Student: Which surface does this minibinder cover on its target, the transcription elongation factor GreA from Myxococcia?

The target is: MSEKFPMTPSGFTAMKAHLKRLKDVDRPANSRAIEIARGHGDLSENADYSAAKEEQGLIEAKIRELEAKSLMAEVIDPTKLSGTRVKFGATVTIEDTDGGDSLTYVIVGEHEADIKKGRISIGAPVARALIGKEVGETVTLPGVKGKREVEVTKVEWLDVPALDQAETTS

The starting binder is: GLSEEEMKELVEVMDGNGDLKEEDKEELIEAMKENPEKAEEFKENLEKMEDKAKSLKEYMEYFFKAQKIAEELLKEYREKKKKENQ

Co-folded model of the target and the binder:
Amino acid sequence: MSEKFPMTPSGFTAMKAHLKRLKDVDRPANSRAIEIARGHGDLSENADYSAAKEEQGLIEAKIRELEAKSLMAEVIDPTKLSGTRVKFGATVTIEDTDGGDSLTYVIVGEHEADIKKGRISIGAPVARALIGKEVGETVTLPGVKGKREVEVTKVEWLDVPALDQAETTS
Amino acid sequence: GLSEEEMKELVEVMDGNGDLKEEDKEELIEAMKENPEKAEEFKENLEKMEDKAKSLKEYMEYFFKAQKIAEELLKEYREKKKKENQ
Repeated sequence: MSEKFPMTPSGFTAMKAHLKRLKDVDRPANSRAIEIARGHGDLSENADYSAAKEEQGLIEAKIRELEAKSLMAEVIDPTKLSGTRVKFGATVTIEDTDGGDSLTYVIVGEHEADIKKGRISIGAPVARALIGKEVGETVTLPGVKGKREVEVTKVEWLDVPALDQAETTS
Repeated sequence: GLSEEEMKELVEVMDGNGDLKEEDKEELIEAMKENPEKAEEFKENLEKMEDKAKSLKEYMEYFFKAQKIAEELLKEYREKKKKENQ
């Protein structure tokens, strides 16, 4: 049985745009490249043809993948959620229990995660440790020998922008 | 190389709350055996996380580097096994 894939609205829009580009731009361009390679008149043409056919397979595989994911996506708008319990789409602030640092992450779908932008996948170990916790609760972070404890100090329900927009605001 | 016990310990970090299936943990261990260079890089980042991180930010940075390596190991292993079974 297939499982649903949670995604933010911006993540879903980006995935649909990628799928559209594959269908409208990449697939037709590849078809033309195949026809050009077949139109050559020498033995090196076979290598070009083979490369273009390989690219075709990659494009078609990616289209199938994104179509399947699109059908199984559960779009969850963080701005429509509320509460102090961490769940998908939450912007979560954690603080070291020894004082000092705090960090803020937003929990997003696997396919829109970007650690450098503070976007952690709901399937990742840190997100799994945070899910279900309330503001004020202590959470043990993943570790080998000594485990680090943090406190969830804030849960917010903010718009999750496109990655390019988030990159320009840092 | 890494011993079986060391690999199990490192893999448990990726398990987090104990939600991973035993099959997934076993696959990661096998992936580490088949790519010792990445397995060592995985171990090194987790050791730095434990031994060198001075701040929560550094701790999380090492952790996420290790996580990415584990994901790459697993992806490569699964792709190889898929081809072998065809």

Tutor: It covers a largely hydrophobic patch, including target L103, Y105, V126 and L141, along with R128 and the loop from P142 to G146. The binder has 86 residues, so higher numbers always belong to the target. Every structure here, and every gain, loss or lack of change, is computed rather than measured.

Student: Binder loop residue D19 forms a salt bridge with R128. What does D19Y do?

Tutor: The candidate is predicted to bind more weakly. Tyrosine still touches R128, but the salt bridge goes, as do hydrogen bonds from M14, D15 and N17. Its bulk may displace the binder loop.

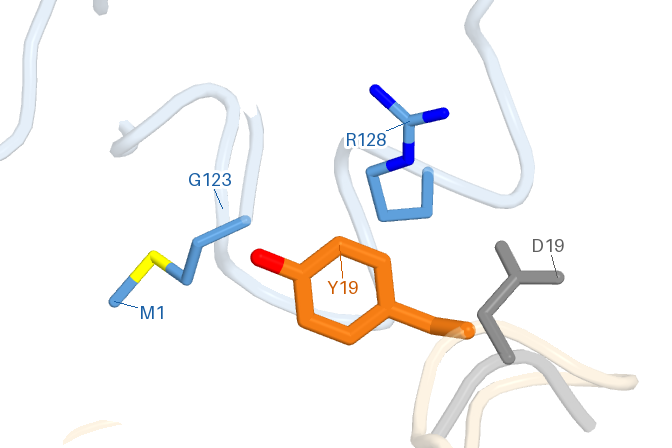
D19Y near target G123 and R128, with the old side chain gray, the new one orange and target residues blue. In every panel, a dashed line is a polar contact in that particular model; the text counts only contacts that most of the models share.

Student: And E50S? This helix 3 glutamate hydrogen-bonds to the backbone of V144 and G146.

Tutor: The modelled interface deteriorates. Serine bonds to the K145 backbone instead, and is probably too short to span that loop.

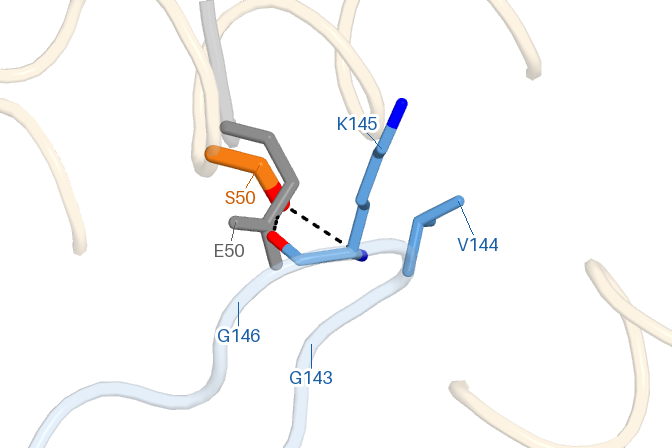
E50S beside target G143 through G146.

Student: What about E50N/Y59W/F63Y? In helix 4, Y59 touches L141 and R148 and bonds to the P142 backbone, while F63 meets P125, V126 and P142.

Tutor: Together they are predicted to be deleterious. Positions 50 and 59 lose their hydrogen bonds, and Y63 loses P142. Any of these could contribute.

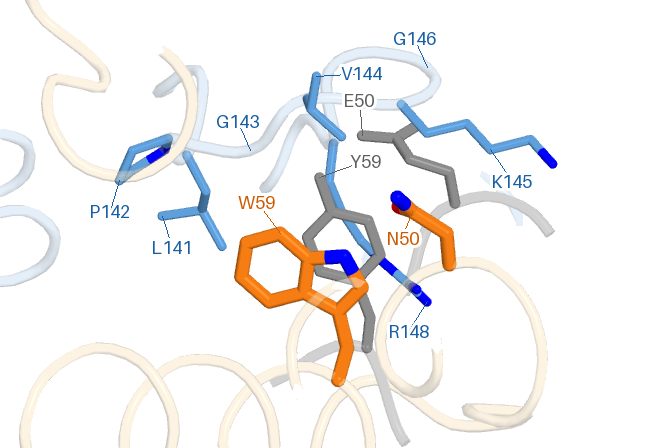
Y59W and E50N with target L141 through G146 and R148.

Student: How does M14I/Y59I/F64V fare? Besides Y59, it alters M14, whose backbone bonds to R128, and F64, which contacts Y105, I115, I120 and V126.

Tutor: It is predicted to bind far more weakly, and cannot be placed reliably on the target. Removing two aromatic rings may hollow out the interface.

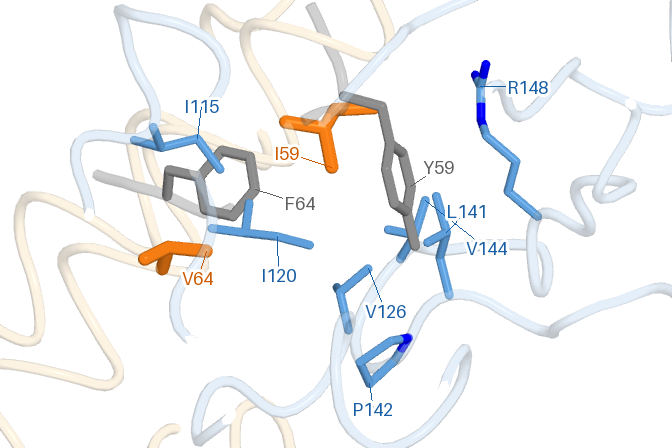
F64V and Y59I with target I115, I120, V126, L141, P142 and R148.

Student: What if F63V alone replaces the ring against P125, V126 and P142?

Tutor: Predicted binding weakens. Valine only grazes V126, and neighbouring M60 and F64 lose contacts, suggesting that it underfills the site.

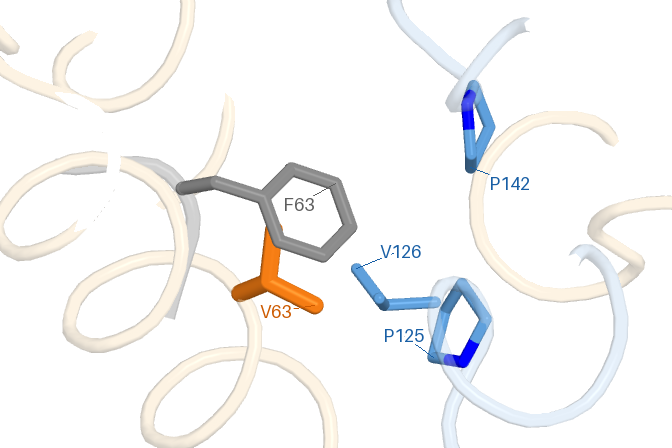
F63V beside target P125, V126 and P142.

Student: Consider L10V/N17G/M60L. L10 in helix 1 brushes V144, loop residue N17 bonds to the R128 backbone, and M60 in helix 4 touches L103, Y105 and V126.

Tutor: The modelled interface improves, making this the best design so far. V10 has no lasting contact and G17 hardly reaches R128, while L60 rests against Y105 and L141. Leucine may fit better, or glycine may relax the loop, but their effects cannot be separated.

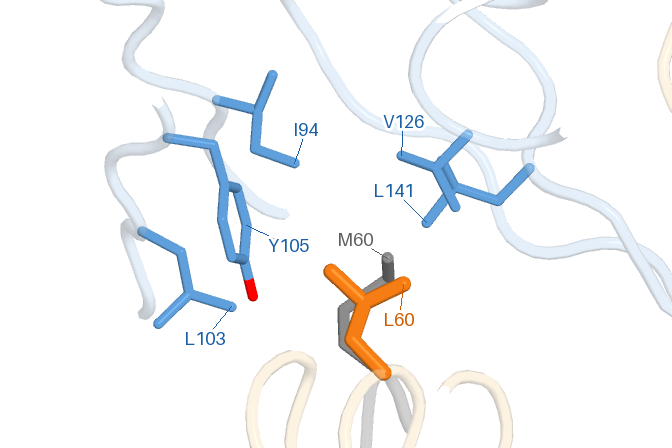
M60L among target L103, Y105, V126 and L141.

Student: From there, what about L56Q/Y59I/K83N in helix 4? L56 touches I94, E95, D96, L103 and V150, Y59 keeps its earlier partners, and K83 has no steady partner.

Tutor: This is predicted to be strongly deleterious, and no dependable binding arrangement emerges. Plausible causes are a polar amide among hydrophobic strand residues and the loss of tyrosine's ring and hydroxyl.

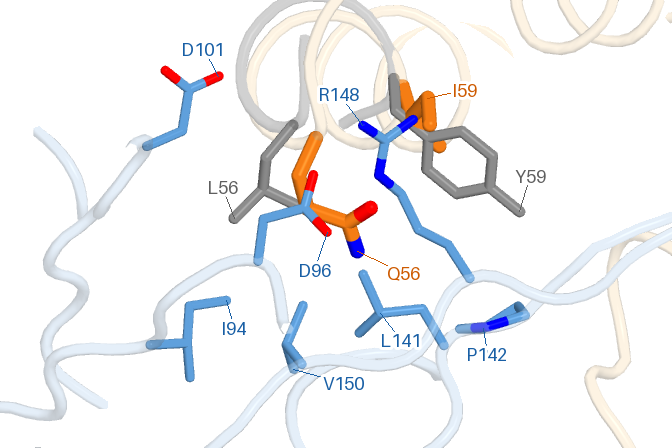
L56Q and Y59I, overlaid on the earlier design's pose, with target I94, L141, P142, R148 and V150.

Student: And E50H/L56M/K83H? It alters L56 and K83 again, plus E50, now bonded to the backbone of V144, K145 and G146.

Tutor: The candidate is predicted to bind more weakly. H50 loses the G146 bond, M56 keeps leucine's partners and adds S102, and H83 stays off the interface. The missing carboxylate may matter, though it isn't isolated here.

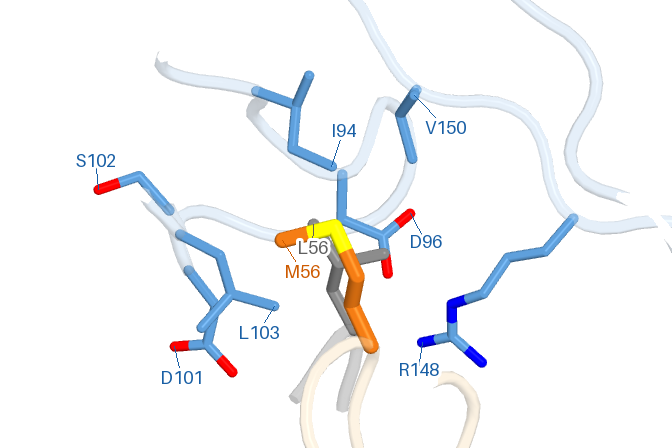
L56M with target I94, D96, S102, L103 and V150.

Student: What does F63Y do by itself, facing P125, V126 and P142?

Tutor: The modelled interface deteriorates sharply. Tyrosine keeps those partners, but V13 loses P142 and G143, and L46 loses V144. Perhaps accommodating a hydroxyl in this nonpolar site shifts the binder.

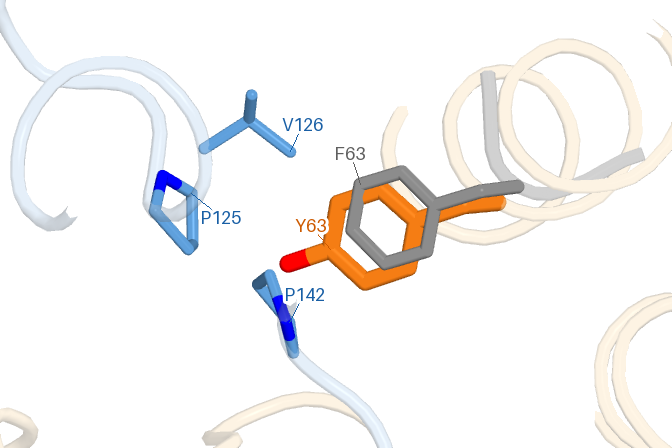
F63Y against target P125, V126 and P142.

Student: D19 still pairs with R128. What happens with D19A?

Tutor: It is predicted to bind more tightly and becomes the best design so far. Alanine trades the salt bridge for contact with P125. Given the tyrosine result, small size seems more useful here than charge.

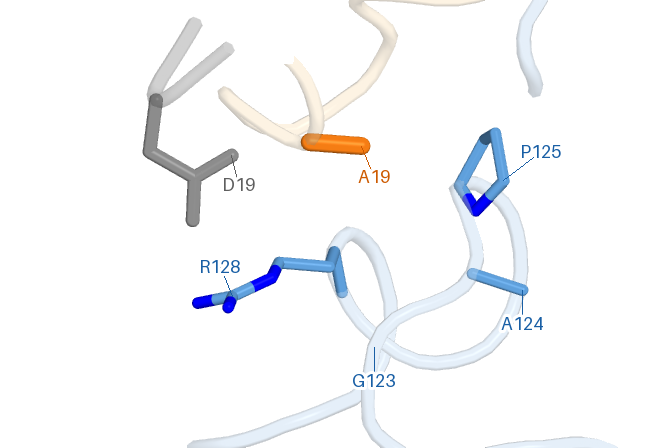
D19A, with the old binder overlaid on the new pose, near target P125 and R128.

Student: How about L60N, where leucine touches Y105 and L141?

Tutor: Predicted binding is much weaker. Asparagine hydrogen-bonds to Y105 and touches L103 and I115, but loses L141. The bond probably cannot repay the cost of taking an amide out of water.

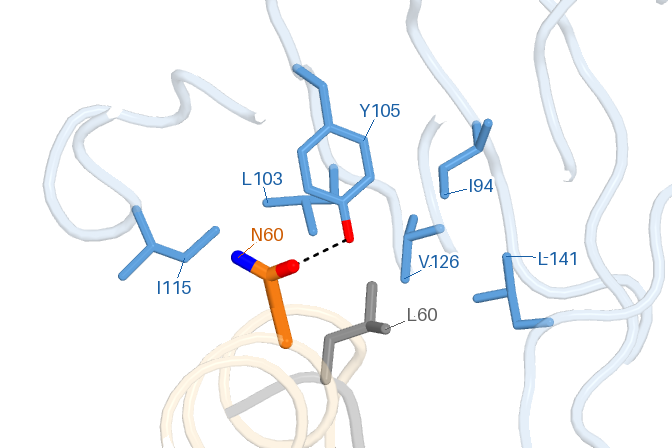
L60N among target L103, Y105, I115 and L141.

Student: Loop residue S55 hydrogen-bonds to D101. What follows from S55N?

Tutor: The replacement is predicted to be neutral and is not kept. Asparagine merely brushes D101 and R148, so serine's bond appears dispensable.

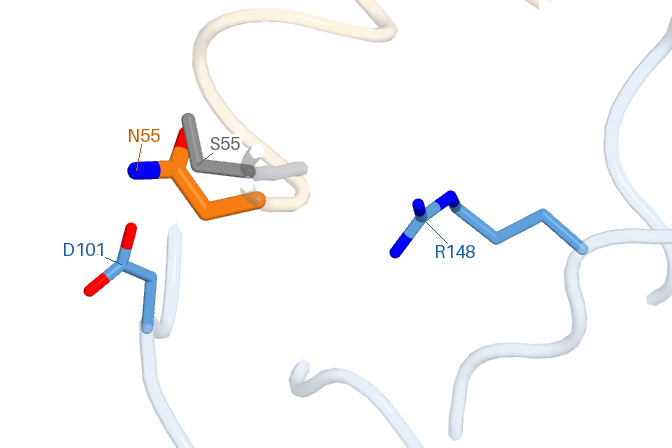
S55N near target D101 and R148.

Student: And G16F? That loop glycine only skims P125, R128 and P142.

Tutor: It is predicted to be beneficial and is carried forward. The ring lies against A129, T140, L141 and P142, while the G17 and G18 backbones gain bonds to R128. It likely covers nonpolar surface that glycine leaves open.

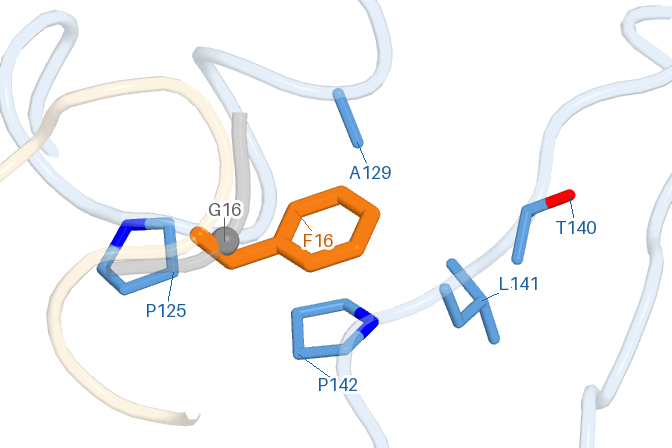
G16F with target A129, T140, L141 and P142.

Student: What about F16K/I29V/M49S? Besides that ring, it changes I29 in helix 2, which lacks steady target contact, and M49 in helix 3, which touches G143.

Tutor: The modelled interface deteriorates greatly. K16 retains only P142, S49 loses G143, and V29 stays uninvolved. Lost hydrophobic contact is a likely cause, though no single replacement can be blamed.

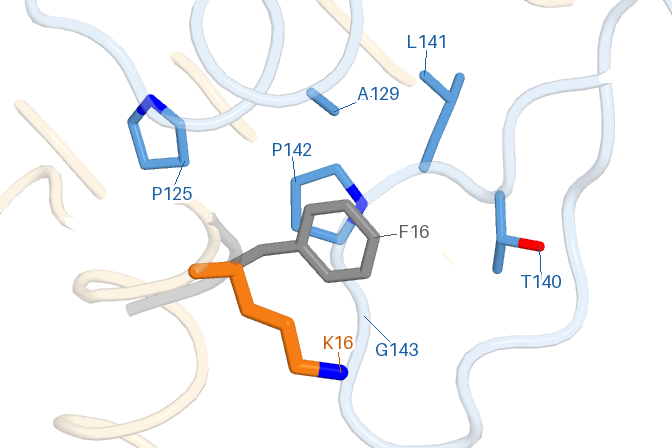
F16K near target A129, T140, L141 and P142.

Student: And F16M alone, at the ring's site on A129 and T140 through P142?

Tutor: This candidate is predicted to bind more weakly. Methionine loses T140 but reaches P125 and V126, while the bonds from G17 to R128 and E50 to G146 disappear. A flexible chain may brace this region less well than a ring.

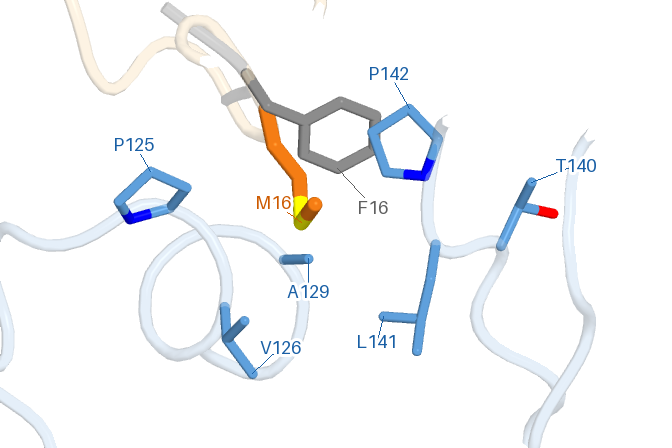
F16M with target P125, V126, A129 and T140 through P142.

Student: What does E50Q do? Glutamate lies along G143 to K145 and bonds to the backbone of V144, K145 and G146.

Tutor: It is predicted to be deleterious. Glutamine touches V144 and bonds only to K145. Its length is similar, so the carboxylate probably matters, accepting hydrogen bonds from several backbone NH groups.

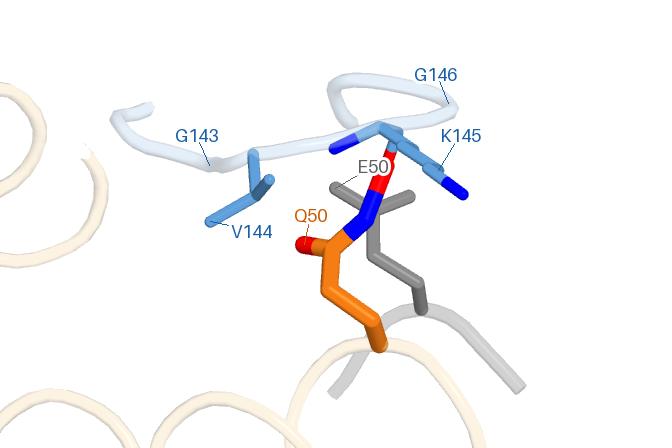
E50Q beside target G143 through G146.

Student: Which design is best overall?

Tutor: The one carrying L10V/G16F/N17G/D19A/M60L, which is predicted to bind far more tightly than the start.

Its sequence is: GLSEEEMKEVVEVMDFGGALKEEDKEELIEAMKENPEKAEEFKENLEKMEDKAKSLKEYLEYFFKAQKIAEELLKEYREKKKKENQ

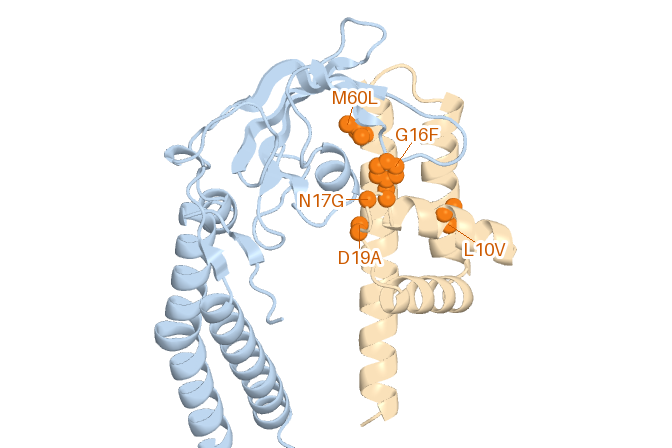
The final complex, with the target pale blue, the binder pale orange and side chains that differ from the start as orange spheres.

Student: So what does this target want from a binder?

Tutor: The predictions favor a hydrophobic face on helix 4: leucines at 56 and 60, tyrosine at 59, and phenylalanines at 63 and 64, although the evidence for 56, 59 and 64 comes from combined replacements. They favor glutamate at 50 to hold the target's loop backbone, phenylalanine at 16 against L141 and P142, and a small residue at 19 beside P125. They disfavor a polar amide at 60, shrinking the side chain at 63 or adding a hydroxyl to it, a bulky ring at 19, and giving up either the ring at 16 or the carboxylate at 50.